A phenylalanine on one of the target's strands lay at the heart of the site, among small hydrophobic side chains and with acidic residues nearby. The target was an OmpR/PhoB-type domain-containing protein from Erysipelotrichaceae, and the binder was a nanobody. All structures were computed rather than measured, as was every judgement that binding rose, fell or held.

Target sequence: MNQNLENAIVLQDGLFYDPDLEEIVFNEKKLPLTFSQQKVVRTLLDQKGAVVNRKALMQELWQTDTYISEGSLTTCVSRLRSRLKNLGMPDPIRTKKGIGYYIP

Starting nanobody: QVQLQESGGGLVQAGGSLRLSCAASGTISNILLMGWYRQAPGKERELVASILFNGRIDYADSVKGRFTISRDNAKNTVYLQMNSLKPEDTAVYYCAVTLLNTRGRTERTTYWGQGTQVTVSS

A model of the two together, with the target as the first chain:
């Protein structure tokens, strides 16, 4: 048995994150995450239950020699939420208005 | 908690087929794995087939091509279609369901059925 499949993380009831394949899974439906979406999900999971403020999240995700605006974080989260909705998956990410995001 | 009820075992001639069913009831969420194990007299319990939360299926080498595992998520039921049965398949077959506890990433609980006898005569 592949040990990596046992590393699944519950995002919320019935919704799994597979860190080995970088996918969200719900009722056998799979949503492969883009690179930016992977970084958002992993960062929020590392501090599961706590709000990760926007500035900290941007610093963790886009510390590259490439310019990344605050609007890019909003777009990344918005696109992930749209992809989840289009596949009939629940949205595990909560917004703390004016502060940041978290996974409860 | 979770209760598992196997059915479909019995006596069959070599070359025959049987279909096992296992229905899970009770408080069920976050199913990580559903599977079938078997134990012949004097031997250790061994994995026969499993289905993971992401749909990945694994089979023991000895049953590949002959056995097919499937599930019905609406009924929380897992099936094992056993074709081309051999006397070596004679065993008690157990259903197992592993749930992932939402309180911890790695905390898992595995529930077992009571077992159903499969006997393959030559």
């Amino acid at each position: 048995m592949n040990q990596n499949l046992e590393n699944a993380i519950v995002l919320q009831d019935g919704l799994f994150y597979d860190p080995d394949l970088e996918e969200i899974v719900f009722n056998e439906k799979k949503l492969p995450l883009t690179f930016s979406q992977q970084k958002v999900v992993r960062t929020l999971l590392d501090q599961k239950g706590a709000v990760v403020n926007r500035k900290a999240l941007m610093q963790e995700l886009w510390q590259t020699d490439t310019y990344i605006s605050e609007g890019s974080l909003t777009t990344c989260v918005s696109r992930l939420r749209s992809r989840l909705k289009n596949l009939g998956m629940p949205d595990p990410i909560r917004t703390k208005k004016g502060i940041g995001y978290y996974i409860p | 908690q979770v209760q598992l009820q196997e059915s479909g075992g019995g006596l069959v001639q070599a070359g025959g087929s049987l279909r096992l069913s296992c229905a899970a009831s009770g408080t069920i969420s976050n199913i990580l794995l559903m599977g079938w194990y078997r134990q012949a007299p004097g031997k250790e319990r061994e994995l026969v087939a499993s289905i993971l939360f992401n749909g990945r299926i694994d089979y023991a080498d000895s049953v590949k091509g002959r056995f097919t595992i499937s599930r019905d998520n609406a009924k929380n039921t897992v099936y094992l279609q056993m074709n081309s049965l051999k006397p070596e398949d004679t065993a008690v077959y157990y259903c197992a369901v592993t749930l992932l506890n939402t309180r911890g990433r790695t905390e898992r609980t595995t529930y077992w059925g009571q077992g159903t006898q499969v006997t393959v005569s030559s």

Residues were numbered sequentially along each chain, without an antibody scheme. The phenylalanine, target F16, was initially covered by binder N30 in CDR1, F53 in CDR2 and L100 in CDR3. Each candidate carried substitutions in the binder and was compared with the template, meaning the best design up to that point.

S50M/F53M brought predicted binding down relative to the starting template. Binder S50 in CDR2 had made no lasting contact, whereas F53 had rested on target A8, F16, D18 and V25. The candidate could not be placed reliably, perhaps because flexible methionine filled that surface less well than a flat ring.

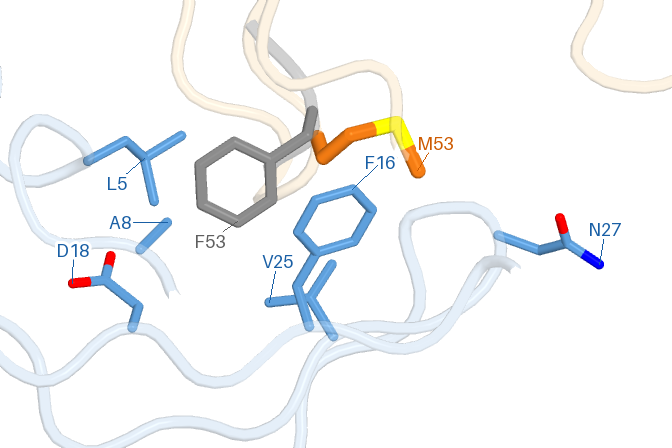
F53M near target A8, F16, D18 and V25, with the old side chain in gray, the new one in orange and target residues in blue. In every panel, a dashed line is a polar contact in that particular model; some don't hold up in repeat predictions, and the text doesn't count them.

The N30D/R105Q/R108E variant was predicted to bind more weakly than the template. Binder N30 had lain against target V10 and F16 and hydrogen-bonded to the G14 backbone; in CDR3, R105 had been free and R108 had grazed target E6. No dependable binding mode emerged, and the added negative charge plausibly suited this acidic site poorly.

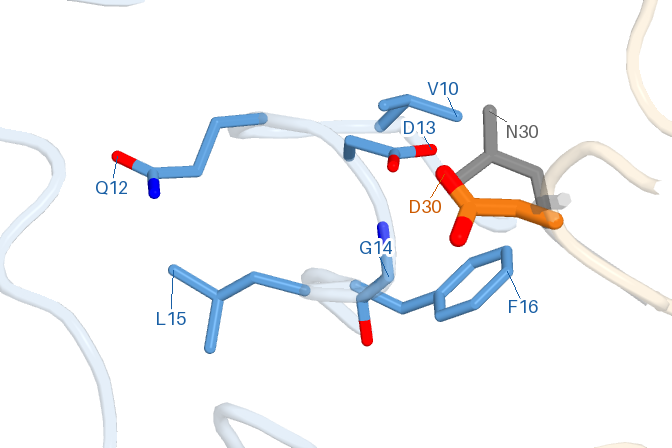
N30D, overlaid on the earlier pose, near target V10, G14 and F16.

Under S29I/N30Y/D58T/L100R, the modelled interface became weaker, and its geometry was uncertain. Binder S29 and D58 had contributed little direct contact. Tyrosine, however, removed the hydrogen-bonding amide of N30, and arginine put a charge where L100 had covered target A8, V10 and F16. Either could have been costly.

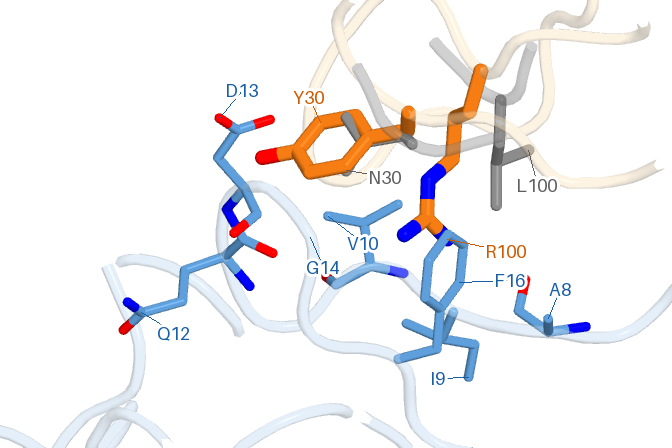
N30Y and L100R, overlaid on the earlier pose, near target A8, V10, G14 and F16.

The prediction for S29Q/N30Y/N54M/R105G was a loss of binding. Besides replacing binder N30, this candidate altered N54, which had leaned on target V25, and two residues with little or no contact. It found no settled orientation. Every replacement of N30 had thus accompanied a loss, though always alongside other substitutions.

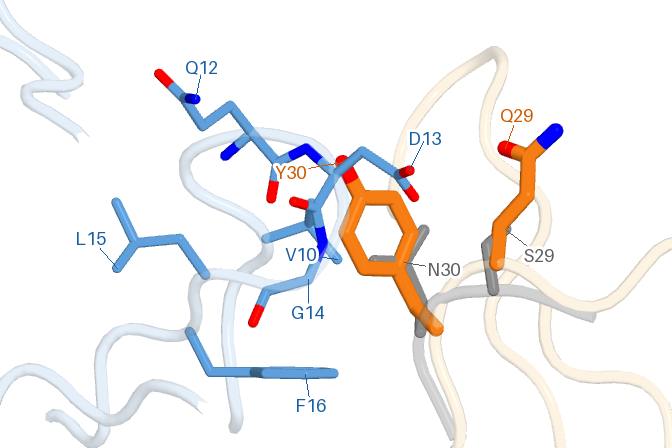
N30Y and S29Q, overlaid on the earlier pose, near target V10, D13, G14 and F16.

The computed outcome of I31W/L100F/R108W was a loss of binding to the target. Binder I31 had only brushed target F16, and R108 had brushed E6, while L100 had sat on the hydrophobic patch. The bulky rings may have crowded the interface, but the complex was too uncertain to show this.

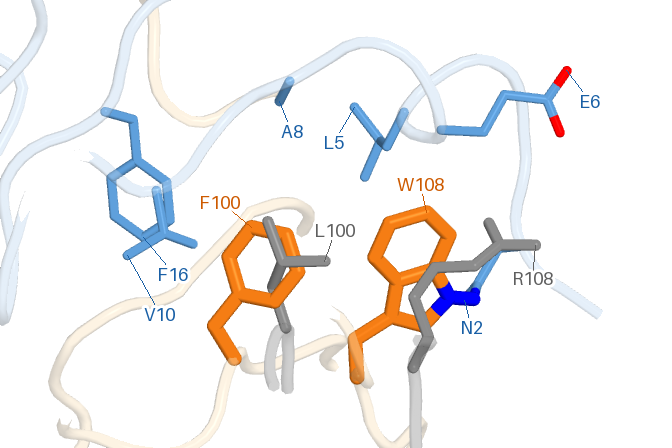
L100F and R108W near target E6, A8, V10 and F16.

When L52V/F53L/L100M/R108N was tried, predicted binding dropped. Valine shortened binder L52, which had met target L5, and leucine removed the ring at 53. Thinner hydrophobic coverage from CDR2 was one possible cause, although without a trustworthy placement the substitutions could not be told apart.

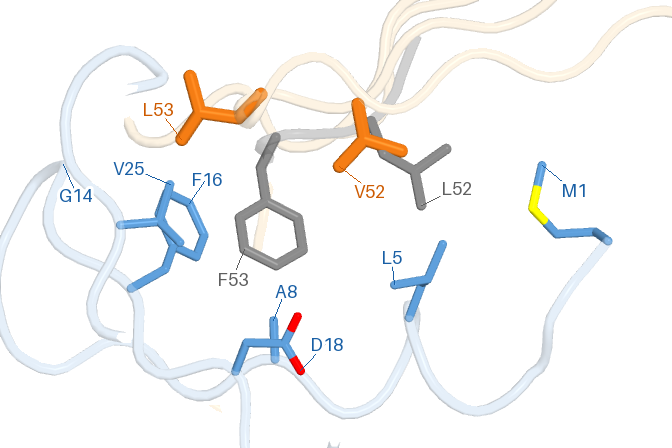
F53L and L52V, overlaid on the earlier pose, near target L5, A8, F16 and V25.

N54G/D58T lowered predicted binding and left the docking unresolved. Binder D58 had held no stable contact, but glycine removed the side chain with which N54 had met target V25, and may also have loosened CDR2. The starting design remained the template.

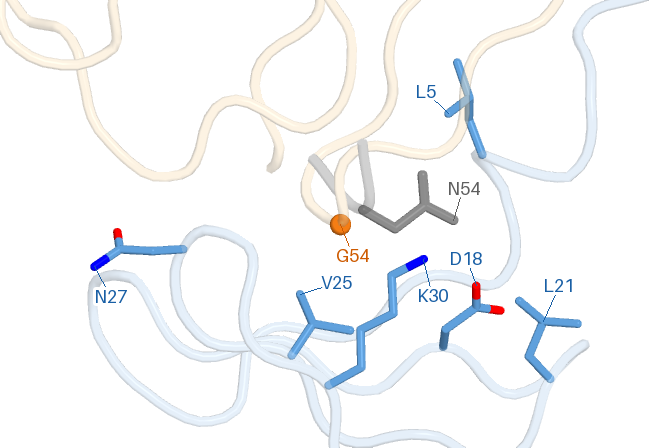
N54G near target L5, V25 and N27.

The L52Y/F53Y variant was predicted to bind more tightly than the template, and replaced it. Binder Y52 kept the contact with target L5. Y53 retained A8, F16 and V25, reached L5 as well, and hydrogen-bonded to D18. Binder L32 also settled against target E6, and N54 against L5. Tyrosine seemed suited to a hydrophobic surface with an acidic rim, since it offered both a ring and a hydroxyl.

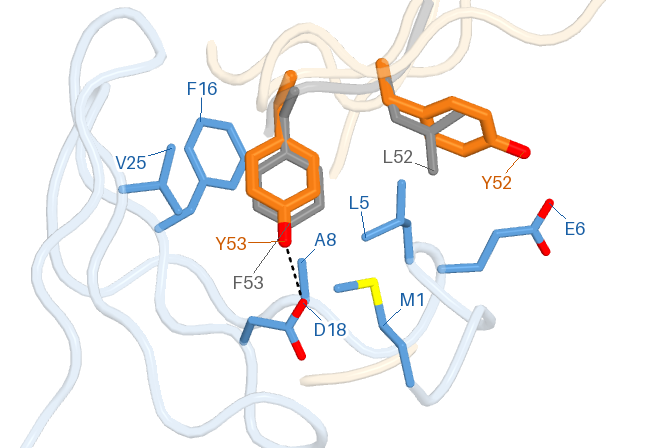
F53Y and L52Y near target L5, A8, F16, D18 and V25.

Under L33K/R108K, the modelled interface became stronger, and both lysines were carried forward. Binder L33 in CDR1 had scarcely reached target E6, whereas K33 formed a salt bridge with it. K108 preserved the packing, salt bridge and backbone hydrogen bond that R108 made with E6 in the template, and binder Y52 gained a hydrogen bond to the same glutamate. The new charge pair was the likelier source of the gain, although it was not tested alone.

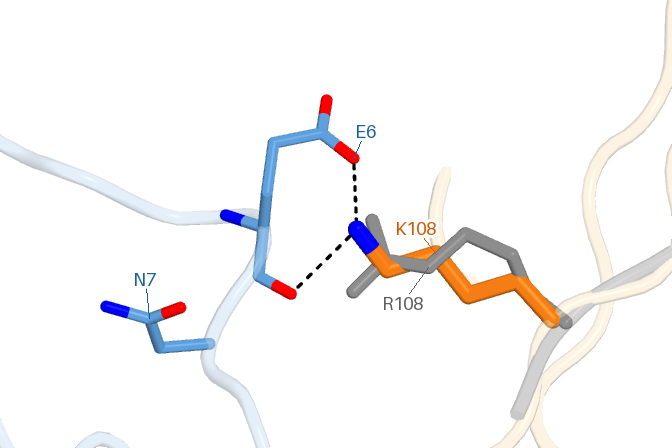
R108K beside target E6 and N7.

The prediction for T102Q/G104T/T106R, all in CDR3, was a gain, making this the next template. Binder T102 had contacted target V10 and K48; Q102 instead lay on Q12 and hydrogen-bonded to the D13 backbone. T104 made no persistent contact, while R106 rested on target I9, which T106 had only skimmed. The unchanged binder R105 now also met I9 and hydrogen-bonded to the backbone of target V10, partly through its own backbone. A better fit of the loop along this strand may have outweighed a lost hydrogen bond from binder N30 to target D13.

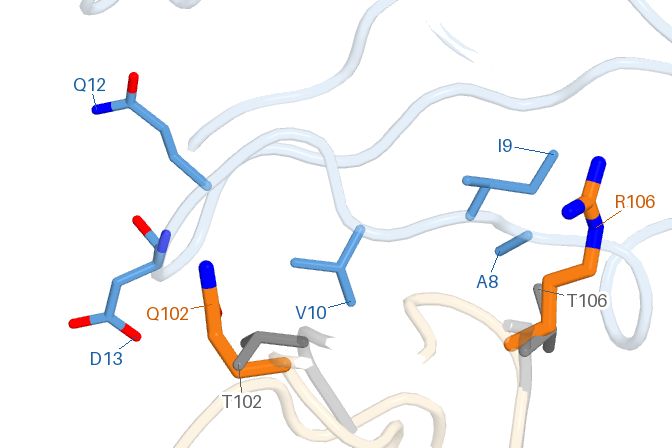
T102Q and T106R near target I9, V10, Q12 and D13.

The computed outcome of L100V/R105W/R106Y was a loss of binding. Binder V100 retained target V10 but no longer reached A8 or F16, and Y106 kept the contact with I9. R105 had lain across target I9, V10 and L45, with hydrogen bonds to the backbones of V10, L11, I103 and P104. W105 kept only the backbone pairing with V10 and leaned on K48. Tryptophan apparently could not reproduce arginine's spread of hydrogen-bond donors, although the shorter valine may have shared the blame.

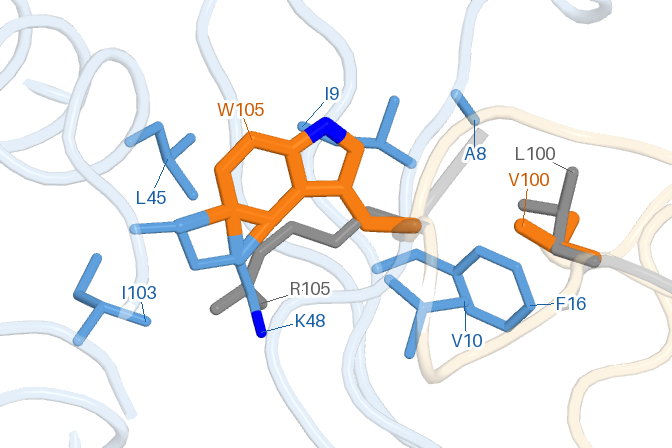
R105W and L100V near target I9, V10, F16 and L45.

When R56T/L100M/N101S/Q102S was tried, predicted binding rose, and the candidate became the template. Binder T56 still touched target L5, and M100 covered A8, V10 and F16 as leucine had. S101 remained marginal, while S102 gave up the contacts of Q102 with target Q12 and D13. Binder N30 also lost its packing on target F16, and N54 on L5. The contacts did not explain this gain.

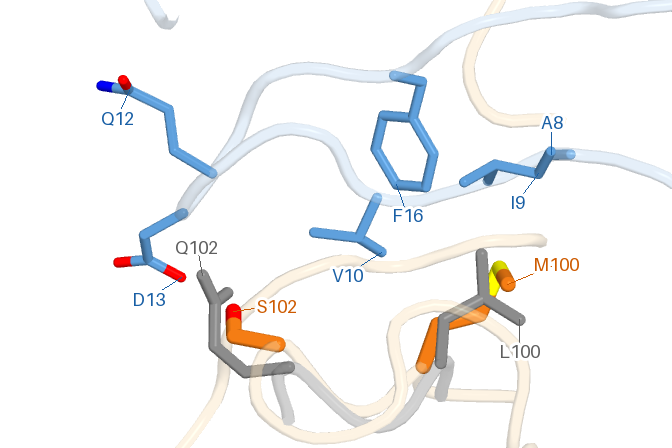
L100M and Q102S near target A8, V10, Q12, D13 and F16.

Y53F/N54F sent predicted binding sharply down, leaving no credible arrangement of the complex. Binder Y53 had spanned target L5, A8, F16 and V25, with N54 alongside on V25. Because phenylalanine at 53 had been accommodated in the starting design, crowding by the ring at 54 was the more plausible cause, though loss of the hydroxyl could have contributed.

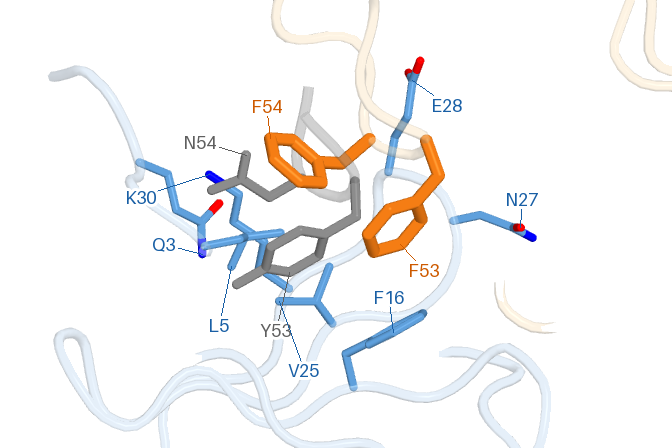
Y53F and N54F near target L5, F16, V25 and N27.

The S29Y/K108G variant was predicted to bind more weakly than the template. Binder Y29, like the serine before it, only grazed target D13. G108 lost all the interactions of K108 with target E6, including the salt bridge, and binder M100 slipped off target A8. Removal of the lysine was the most direct explanation.

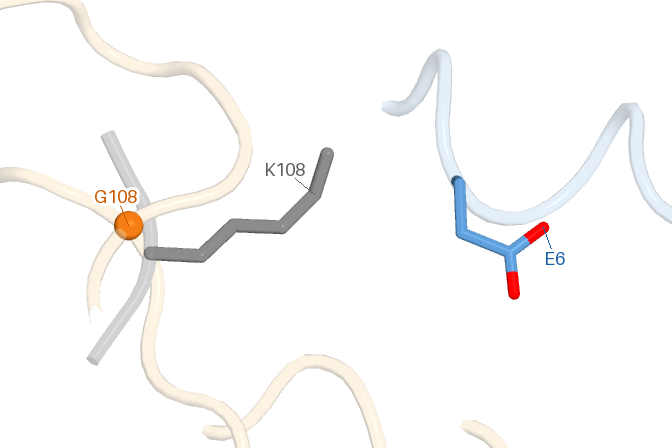
K108G beside target E6.

Under L32F/R106N, the modelled interface became weaker. Binder F32 in CDR1 pressed on target L5 and E6, which leucine had touched lightly, but N106 let go of I9. Binder R105 lost its backbone pairing with target V10, Y52 its hydrogen bond to E6, and Y53 its contact with L5. New contacts from binder S102 to target V10 and from R105 to the L45 backbone apparently did not compensate.

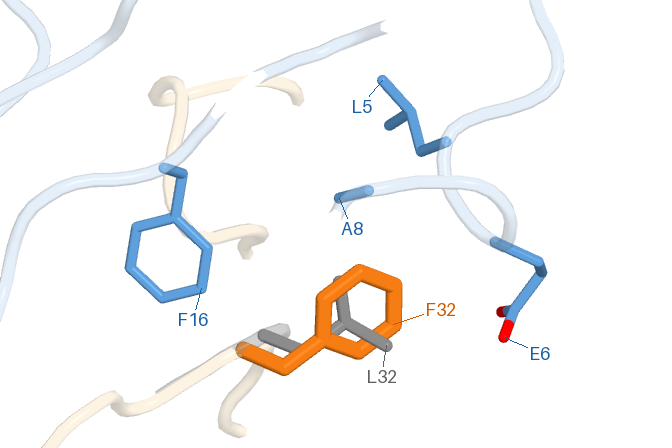
L32F near target L5, E6, A8 and F16.

The prediction for L32F/G55A was essentially no change, and the template was retained. Binder F32 lay against target L5, E6 and A8, and A55 firmed up a glancing contact with E28, but binder Y52 again lost its hydrogen bond to E6. The ring may simply have traded one interaction for another. This pointed to R106N as the cause of the preceding loss, unless G55A had masked a cost of L32F.

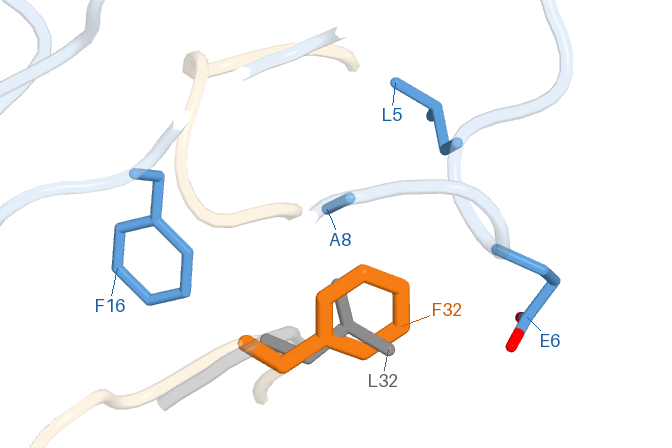
L32F alongside target L5, E6, A8 and F16.

The best design overall carried L33K/L52Y/F53Y/R56T/L100M/N101S/T102S/G104T/T106R/R108K. Its interface was modelled with confidence, and it was predicted to bind far better than the starting nanobody.

Final nanobody: QVQLQESGGGLVQAGGSLRLSCAASGTISNILKMGWYRQAPGKERELVASIYYNGTIDYADSVKGRFTISRDNAKNTVYLQMNSLKPEDTAVYYCAVTLMSSRTRREKTTYWGQGTQVTVSS

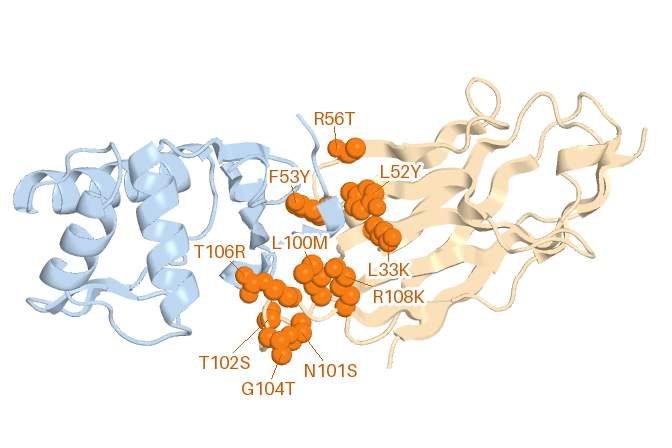
The whole final complex, with the target in pale blue, the binder in pale orange and side chains differing from the start as orange spheres.

Taken together, the predictions favored covering the hydrophobic patch of target L5, A8, V10, F16 and V25 with tyrosines at binder positions 52 and 53 and a long, nonpolar methionine or leucine at 100. At its edges they favored keeping N30, bonded to the target G14 backbone, and N54 against V25. The acidic rim was best met by positive charge, with binder K33 and K108 at target E6 and the unvaried framework R71 at E28. Along target I9 and V10, the preferred arrangement had arginines at binder 105 and 106, the former supplying hydrogen bonds to the target backbone.

Although most substitutions were assessed only in combination, the predictions argued against adding negative charge at binder 30 and 108, removing the ring at 53, placing a ring at 54, or putting a short, charged or aromatic side chain at 100. They likewise disfavored giving up R105 or the positive charge at 108.